Mutating a nanobody against a Leuconostoc transcription regulator

The target, a putative transcription regulator from Leuconostoc: MSKLNTQLLKGSLEGAMLLIISRENVYGYVLNQRLQASGFNTVADGTIYPALQKLQREGYIIGKMQQSPDGPARKYFKITPAGKQYLALFISAWEQLQTNMGRLIDANKTIN

The starting binder, a nanobody: EVQLVESGGGLVQAGGSLRLSCVASGIDVSNSQLAWYRQPPGNERDWVATIDAVDIDYADSVKGRFTVSRDNAKNTLYLQMNSLEPEDTATYYCWDDAHQIWGQGTLVTVSS

The predicted pose of the binder on its target:
């Protein structure tokens, strides 16, 4: 059951991260808290950092050291123009997937 | 439980070198965003360097003199400090972003 949840969430993690980063200035710990608050409760602490690494490597986000309110500077992430373009494509693909799966799920409920 | 243990601090003359170690347990150094900070006597903690799997970033005051590296097999983060100056005198701390955990620190004293 947790393995299935992990597999189902894996495809959406990067898009969810870009959605959060596009809306607010966060560092990794806070990003993980936002993901959990949005229902990604099965995301392990170490899971988002490989995804952050991938998004940085692809040029979709950049990390910059910034002063944090109650502590020393932290590495905050910002979305790049390329990241915004990728996010738009992700949202479109996700909406199509939701539509396709929704039709199949509704057909199953109607038959049963 | 997550733990970070720094070592390798000591007394060194200006122009000298030291290598600090941060041995981690409870996290996987290869998947983590880790950092070095330092606290000069009577001052607040200053950022020194951040490493994740994509980037290594350095504060301007140490760039070109300090090098961060890691040994994934030993689960250890290193800070190689060269061309040390009296202004580098501080307690050096290892930091893990995911868990918001500091090590206990290791004292570096640079004498003129």
């Amino acid at each position: 059951m947790s393995k299935l949840n992990t597999q189902l969430l894996k495809g959406s993690l990067e898009g969810a991260m870009l959605l959060i980063i596009s809306r607010e200035n966060v560092y990794g710990y806070v990003l993980n808290q936002r993901l959990q608050a949005s229902g990604f409760n099965t995301v392990a602490d170490g899971t988002i950092y490989p995804a952050l690494q991938k998004l940085q490597r692809e040029g979709y986000i950049i990390g910059k050291m910034q002063q944090s309110p109650d502590g020393p500077a932290r590495k905050y992430f910002k979305i790049t123009p390329a990241g915004k373009q990728y996010l738009a494509l992700f949202i479109s693909a996700w909406e199509q997937l939701q539509t396709n799966m929704g039709r199949l799920i509704d057909a199953n409920k109607t038959i049963n | 439980e997550v733990q970070l243990v720094e070592s390798g601090g000591g007394l060194v003359q200006a122009g000298g070198s030291l290598r600090l170690s941060c041995v981690a347990s409870g996290i996987d150094v290869s998947n983590s965003q880790l950092a070095w900070y330092r606290q000069p006597p009577g001052n607040e903690r200053d950022w020194v360097a951040t490493i994740d799997a994509v980037d290594i970033d350095y504060a301007d005051s140490v760039k070109g003199r300090f090098t961060v590296s890691r040994d994934n097999a030993k689960n250890t983060l290193y800070l190689q400090m060269n061309s040390l100056e009296p202004e580098d005198t501080a307690t050096y701390y290892c930091w893990d972003d995911a868990h918001q955990i500091w090590g206990q620190g290791t004292l570096v004293t640079v004498s003129s």

The site is partly helix and partly strand. The target's helices supply Gly28, Tyr29, Asp45, Tyr49, Gln53, Gln56 and Arg57, with Tyr27 in an adjoining loop. Its strands supply Gly63, Met65 and the run from Pro72 to Lys75. Every structure and binding outcome here is predicted, not measured.

Each variant is made from the best design so far, the incumbent, and compared with it. Mutations are always in the binder, and numbering runs sequentially along each chain, without an antibody scheme.

The first variant changes aspartate 57 to histidine in CDR2, and its predicted binding seems stronger than that of the starting design. The aspartate only grazes the target's Lys75, whereas the histidine rests against the target's Met65. A ring probably suits that greasy side chain better than a carboxylate does. This variant becomes the incumbent.

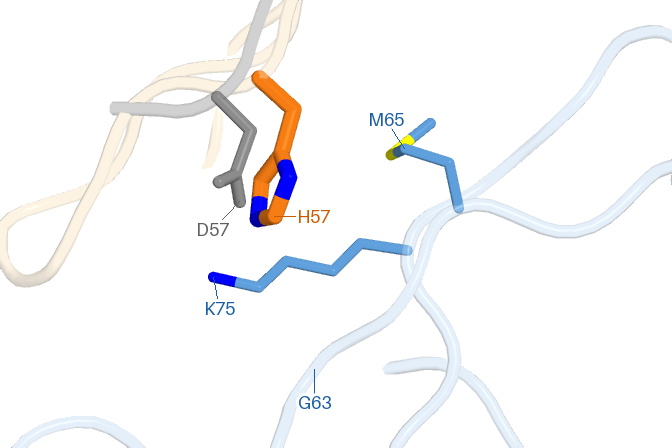
Aspartate 57 to histidine near the target's Gly63, Met65 and Lys75, with the old side chain in gray, the new one in orange and target residues in blue. The close-ups each come from a single predicted structure, whose polar contacts are dashed; the text goes by what most predictions agree on, which may be fewer bonds.

The predicted verdict on valine 54 to isoleucine, also in CDR2, is unchanged binding. Valine lies against the target's Gln53 and Gln56, and isoleucine keeps both while reaching Arg57. Extra carbon against this polar helix face apparently earns little, and valine stays.

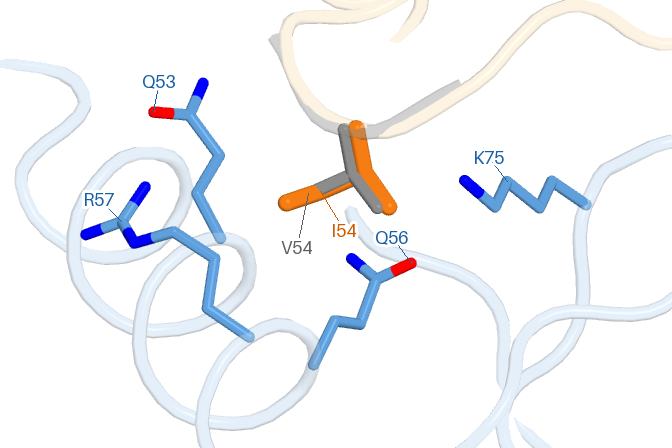
Valine 54 to isoleucine beside the target's Gln53, Gln56, Arg57 and Lys75.

Aspartate 55 to tyrosine is expected to weaken binding greatly. This CDR2 aspartate forms a salt bridge with the target's Lys75, and with tyrosine there the complex cannot be modelled reliably. Losing the negative charge is a likely cause, so the aspartate is kept.

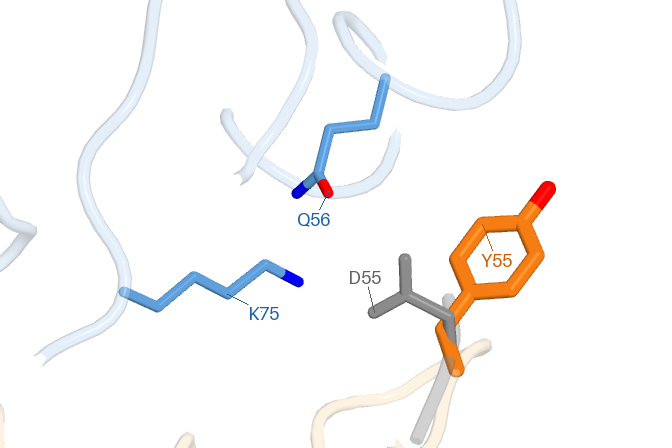
Aspartate 55 to tyrosine, laid onto the earlier design's pose, with the target's Gln56 and Lys75.

What alanine 53 to phenylalanine does to predicted binding is weaken it severely. The alanine, in CDR2, sits against the target's Gln53, while the variant finds no convincing way to dock. There may be no room for a ring so close to the helix. Alanine stays.

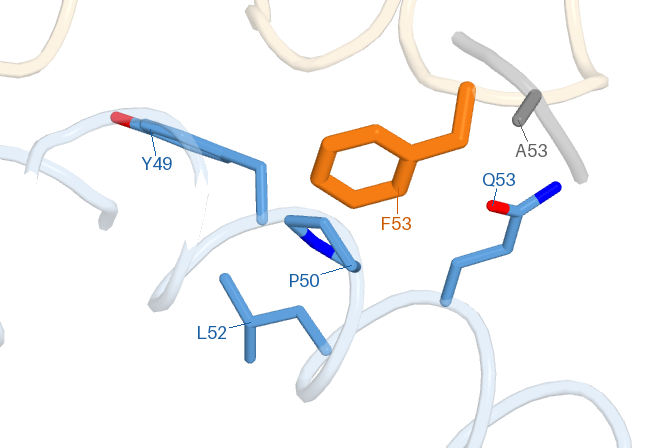
Alanine 53 to phenylalanine beside the target's Tyr49, Pro50, Leu52 and Gln53.

Once aspartate 97 is changed to asparagine in CDR3, the nanobody becomes a far weaker binder in the prediction. The aspartate hydrogen bonds to the target's Tyr29 backbone and to Tyr49, and the variant has no dependable pose. Asparagine is almost the same shape, but it is neutral and trades an acceptor oxygen for a donor group. That suggests the carboxylate itself matters, and it is retained.

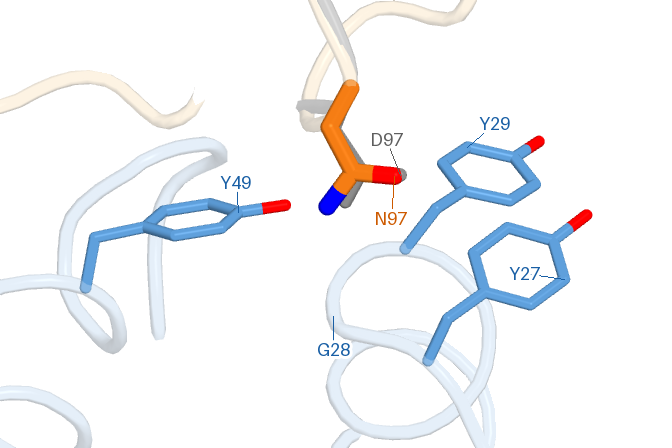
Aspartate 97 to asparagine, laid onto the earlier design's pose, with the target's Tyr27, Gly28, Tyr29 and Tyr49.

The next variant combines histidine 57 to phenylalanine, aspartate 97 to glutamate, alanine 98 to arginine and glutamine 100 to asparagine. Its computed binding seems weaker than the incumbent's. Phe57 spreads across the target's Gly63, Lys64, Met65 and Lys75. In CDR3, however, Glu97 gives up the hydrogen bonds to the target's Tyr29 and Tyr49 for a salt bridge with Arg74. Arg98 loses alanine's backbone hydrogen bond to the target's Tyr49, and Asn100 slips off Tyr29. The set is discarded, though this result cannot apportion the blame.

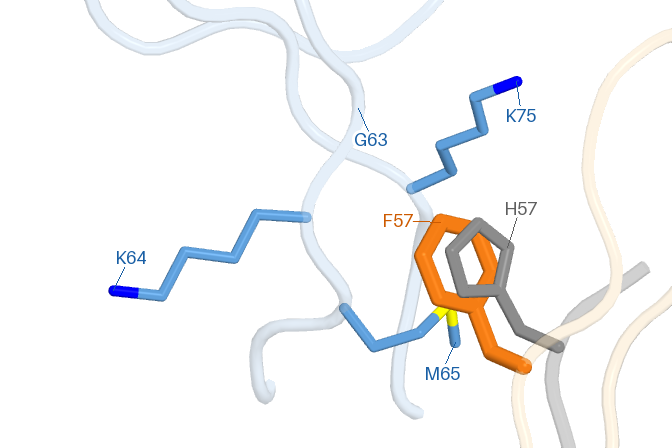
Histidine 57 to phenylalanine with the target's Gly63, Lys64, Met65 and Lys75.

For aspartate 97 to glutamate alone, the modelled verdict is reduced binding. Glutamate keeps the hydrogen bond to the target's Tyr29 backbone and gains a salt bridge with Arg74, but both it and the binder's Ala98 stop hydrogen bonding to the target's Tyr49. The charge is the same, so the extra length probably upsets the fit of the loop. Aspartate stays.

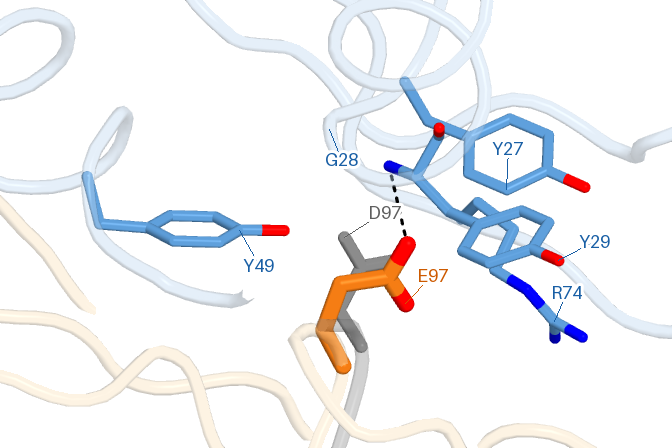
Aspartate 97 to glutamate among the target's Tyr27, Gly28, Tyr29, Tyr49 and Arg74.

Together, glutamine 33 to leucine, aspartate 97 to valine, alanine 98 to phenylalanine and glutamine 100 to threonine are expected to weaken binding drastically. The original residues cover the target's Tyr29, Tyr49 and Lys75, and no trustworthy complex emerges without them. Valine's side chain cannot hydrogen bond as Asp97 does, which is a plausible contributor, though it is not isolated here. None of these is kept.

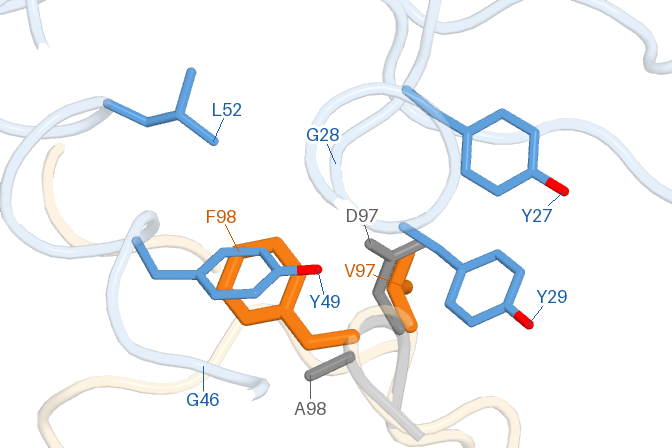
Aspartate 97 to valine and alanine 98 to phenylalanine, laid onto the earlier design's pose, with the target's Tyr27, Gly28, Tyr29, Gly46, Tyr49 and Leu52.

What serine 32 to threonine, alanine 98 to methionine, histidine 99 to lysine and glutamine 100 to asparagine jointly do to predicted binding is strengthen it. In CDR1, serine has no lasting contact, while Thr32 makes a backbone hydrogen bond to the target's Tyr49. Met98 gives up alanine's hydrogen bond but lies against both Gly28 and Tyr49 of the target. Lys99 turns histidine's glancing contact with the target's Asp45 into a salt bridge, a natural pairing of charges, and Asn100 stays on Tyr29.

Nearby, the binder's Trp95 reaches the target's Tyr27 and Asp97 bonds to the Gly28 backbone, although His57 leaves the target's Met65. The credit belongs to the group, and all four mutations enter the new incumbent.

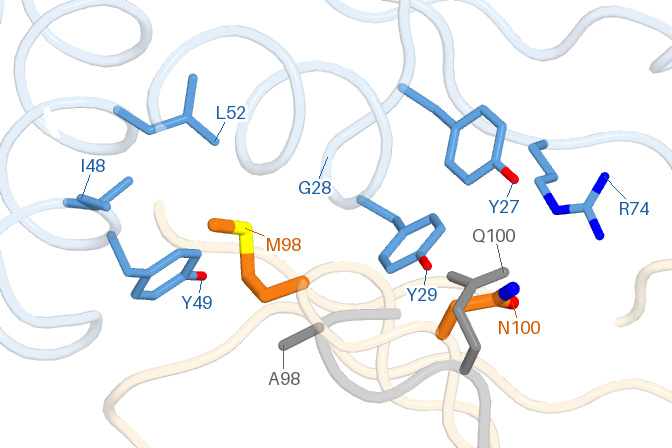
Alanine 98 to methionine and glutamine 100 to asparagine near the target's Tyr27, Gly28, Tyr29, Tyr49 and Arg74.

Once threonine 50 to tryptophan, aspartate 52 to serine, tryptophan 95 to phenylalanine and aspartate 97 to glutamate are introduced, the design is predicted to be a much weaker binder. No credible pose remains. The set removes Asp52's salt bridge to the target's Lys75, shrinks the ring that lies against Tyr27 and Arg74, and adds bulk beside Met65. It also repeats a glutamate that did poorly alone. Any of these could contribute, and the incumbent stands.

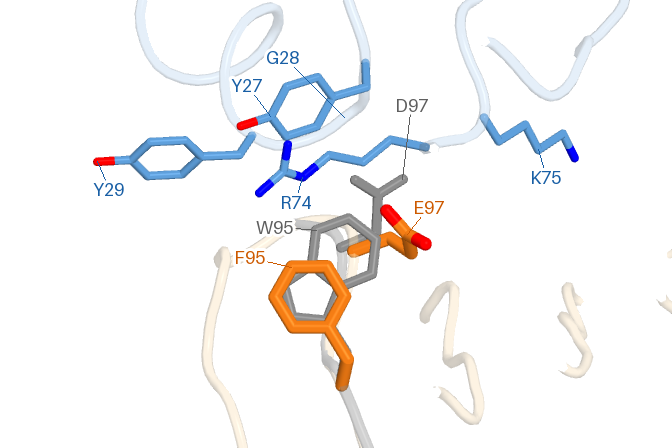
Aspartate 97 to glutamate and tryptophan 95 to phenylalanine, laid onto the earlier design's pose, with the target's Tyr27, Gly28, Tyr29, Arg74 and Lys75.

Predicted binding for the asparagine 100 to glutamine variant, a reversion, seems lower than for the incumbent. Both side chains lie against the target's Tyr29, so the direct contact does not explain it. Elsewhere, Asp97 regains its hydrogen bond to the target's Tyr49, but Thr32 loses its own, and Trp95 leaves the target's Tyr27. The shorter amide may let the loops settle better. Asparagine stays, and this isolates it as a useful part of the group it arrived with.

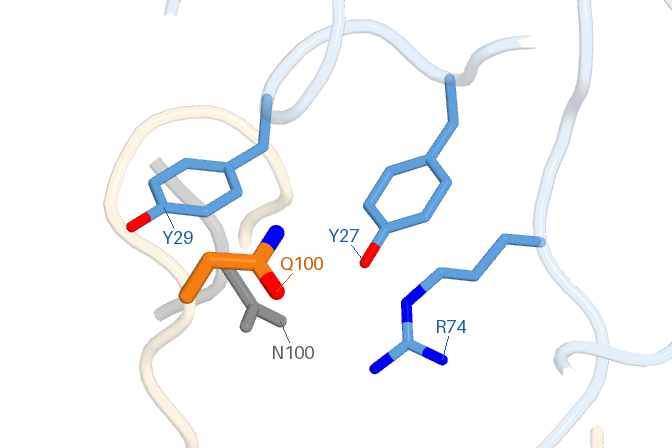
Asparagine 100 to glutamine with the target's Tyr27, Tyr29 and Arg74.

The computed verdict on histidine 57 to phenylalanine, this time alone, is improved binding. Histidine has no persistent contact in the incumbent, while phenylalanine lies across the target's Gly63, Met65 and Lys75. A glycine leaves space, and methionine and the lysine's carbon chain offer nonpolar surface, which probably suits a flat hydrophobic ring. This variant becomes the incumbent, showing that a useful mutation can hide in a losing combination.

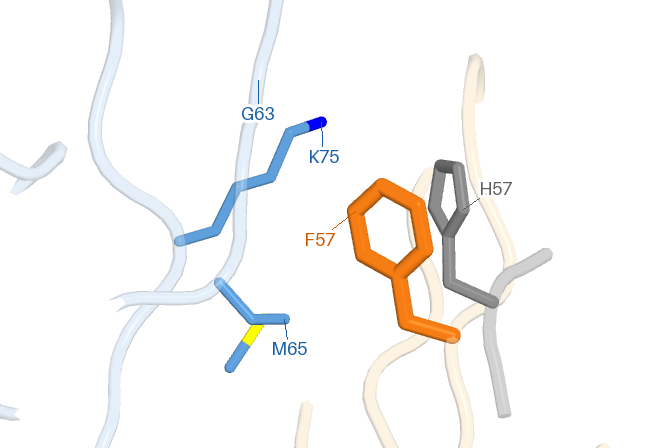
Histidine 57 to phenylalanine beside the target's Gly63, Met65 and Lys75.

Asparagine 100 to isoleucine is expected to weaken binding sharply. Isoleucine keeps the contact with the target's Tyr29 and adds Tyr27. But the binder's Trp95 loses that same Tyr27, and Asp97 loses its hydrogen bond and packing with the target's Gly28. The branched side chain seems to gain its contact at its neighbors' expense, so asparagine is retained.

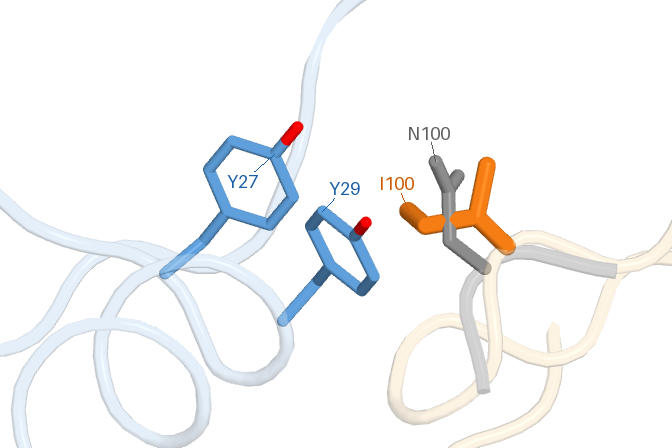
Asparagine 100 to isoleucine with the target's Tyr27 and Tyr29.

What valine 54 to isoleucine does to modelled binding in the current incumbent is leave it about as it is. Again it adds the target's Arg57 to Gln53 and Gln56, and again the longer reach brings no clear benefit. Valine stays.

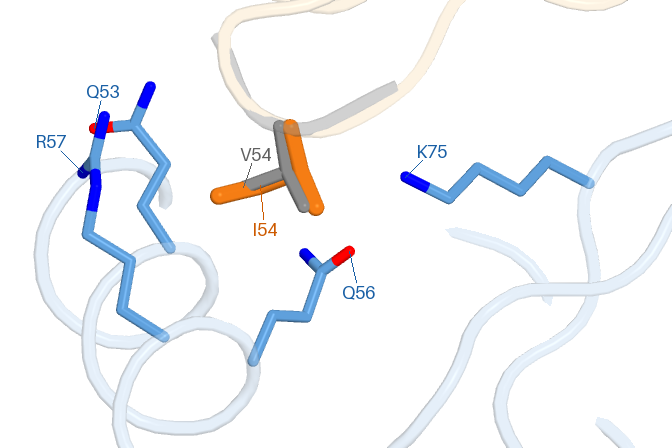
Valine 54 to isoleucine near the target's Gln53, Gln56, Arg57 and Lys75.

Once aspartate 55 is changed to leucine, the nanobody is predicted to be a far weaker binder. The salt bridge to the target's Lys75 goes, leucine finds no stable partner, and the binder's Val54 comes away from the target's Gln53 and Gln56. Leucine is much closer to aspartate in size than tyrosine is, so the two results point to the missing charge more than to bulk. The aspartate is kept.

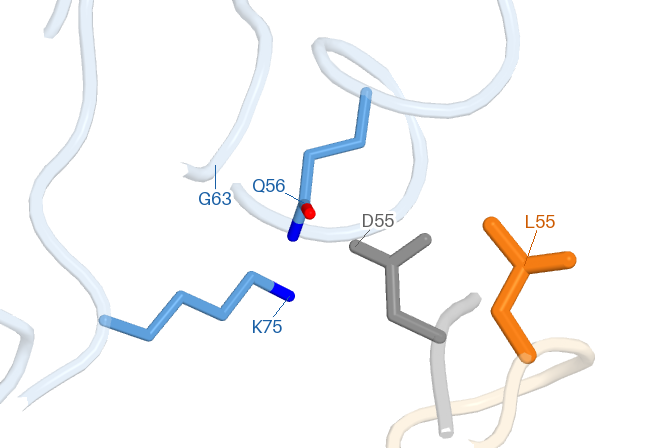
Aspartate 55 to leucine with the target's Gln56, Gly63 and Lys75.

With threonine 32 to phenylalanine, valine 54 to glutamine, aspartate 55 to glutamate and phenylalanine 57 to serine, computed binding seems weaker than the incumbent's. Phe32 trades the backbone hydrogen bond to the target's Tyr49 for contact with Asp45, and Gln54 shifts from the target's Gln53 toward Arg57. Glu55, though still negative, only brushes the target's Lys75, and Ser57 vacates the patch the ring covered. The losses at 55 and 57 are likely contributors, but they cannot be separated from the rest. The incumbent stands.

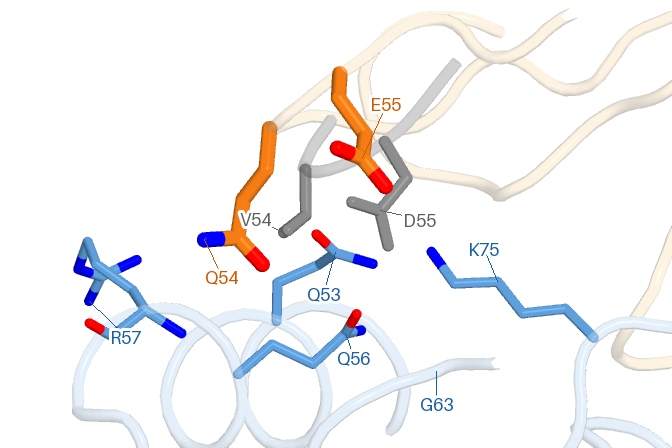
Valine 54 to glutamine and aspartate 55 to glutamate with the target's Gln53, Gln56, Arg57, Gly63 and Lys75.

The predicted verdict on glutamine 33 to tryptophan, aspartate 55 to methionine, lysine 99 to arginine and asparagine 100 to tryptophan is greatly reduced binding. The variant cannot be placed on the target with any confidence. It removes Asp55's salt bridge and puts large rings where amides meet the target's Lys75 and Tyr29. Arginine could in principle still pair with the target's Asp45, but this result says little about it. Nothing is carried forward.

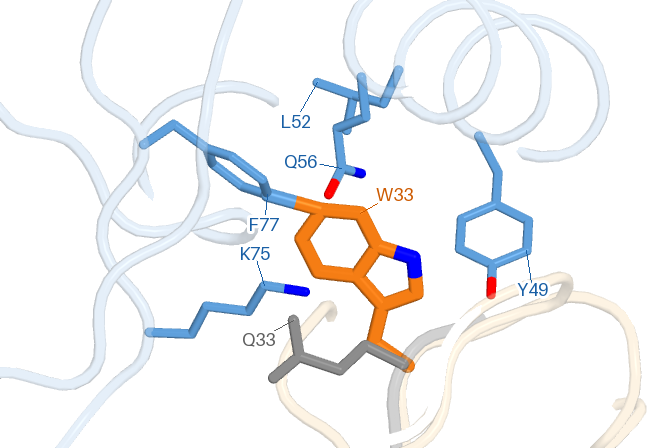
Glutamine 33 to tryptophan near the target's Tyr49, Leu52, Gln56, Lys75 and Phe77.

Valine 54 to isoleucine, phenylalanine 57 to aspartate, methionine 98 to glycine and asparagine 100 to glutamine are together expected to weaken binding by a wide margin. Ile54 now touches only the target's Arg57, and Asp57 merely skims Lys75. Gly98 makes a backbone hydrogen bond to the target's Tyr49 but has no side chain to replace methionine's packing, while Gln100 remains on Tyr29. The reversions at 57 and 100 both restore residues that fared worse in single comparisons, so they probably share in the drop. The set is rejected.

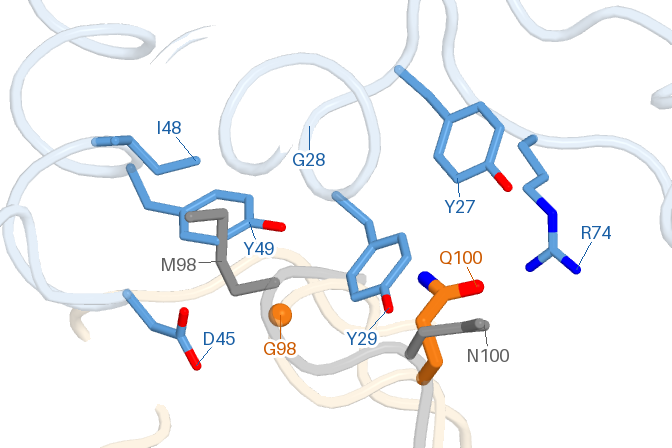
Methionine 98 to glycine and asparagine 100 to glutamine near the target's Tyr27, Gly28, Tyr29, Asp45 and Tyr49.

What threonine 50 to isoleucine, aspartate 52 to glycine, valine 54 to leucine and aspartate 97 to serine do to predicted binding is weaken it heavily. Ile50 gains packing against the target's Met65 and Lys75, and Leu54 shifts from Gln53 toward Arg57. Gly52 forfeits the salt bridge to the target's Lys75. Ser97 keeps the main-chain hydrogen bond with the target's Tyr29 but loses those that aspartate's side chain makes to the Gly28 and Tyr29 backbone. New nonpolar contact apparently cannot make up for the missing carboxylates, and the incumbent stands.

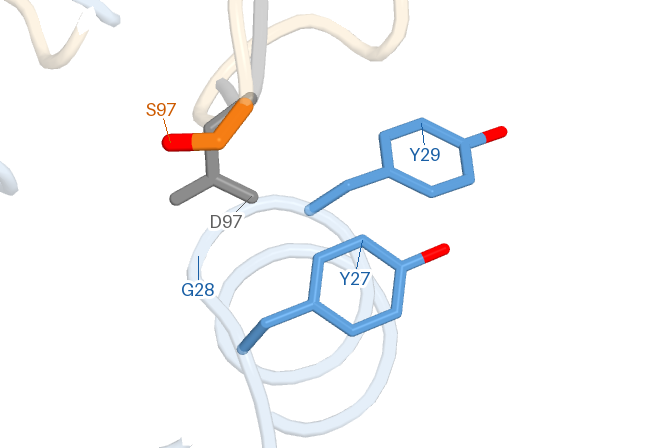
Aspartate 97 to serine with the target's Tyr27, Gly28 and Tyr29.

The best design overall is that incumbent, which differs from the start in carrying Thr32, Phe57, Met98, Lys99 and Asn100. It is predicted to bind far better than the starting nanobody, with a confidently modelled interface.

Its sequence: EVQLVESGGGLVQAGGSLRLSCVASGIDVSNTQLAWYRQPPGNERDWVATIDAVDIFYADSVKGRFTVSRDNAKNTLYLQMNSLEPEDTATYYCWDDMKNIWGQGTLVTVSS

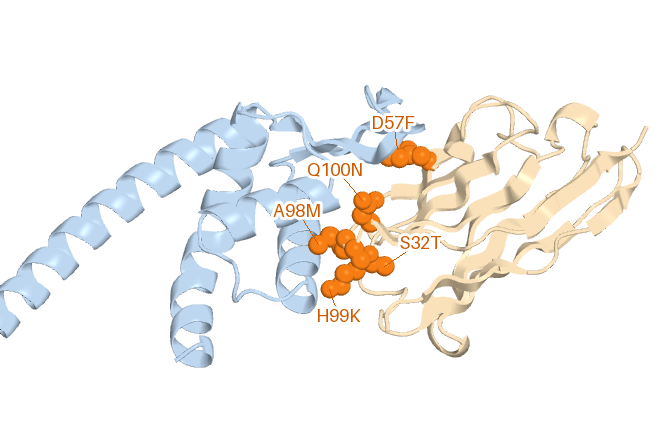
The whole final complex, with the target in pale blue, the binder in pale orange and the side chains that differ from the start as orange spheres.

The predictions favor a binder that holds this target with short acidic side chains. The binder's Asp55 and Asp52 pair with the target's Lys75, although Asp52 is only ever changed alongside other residues. The binder's Asp97 hydrogen bonds to the target's backbone at Gly28 and Tyr29, and neither a neutral look-alike nor a longer acid matches it.

Around those anchors, the predictions favor a hydrophobic ring at binder position 57, over the target's Gly63 and Met65, and a short amide at 100, against Tyr29. The binder's Thr32 and Met98 at the target's Tyr49, and Lys99 opposite Asp45, are supported only as a group. The binder's Trp95, against the target's Tyr27 and Arg74, and its framework residues Tyr37 and Trp47, along the target's strands, complete the main contacts. Binder position 53 is best left small, while 54 accepts valine or isoleucine. The things to avoid are removing the charge at 55 or 97, lengthening 97, putting a ring at 53, and adding hydrophobic contact at 100 that costs its neighbors theirs.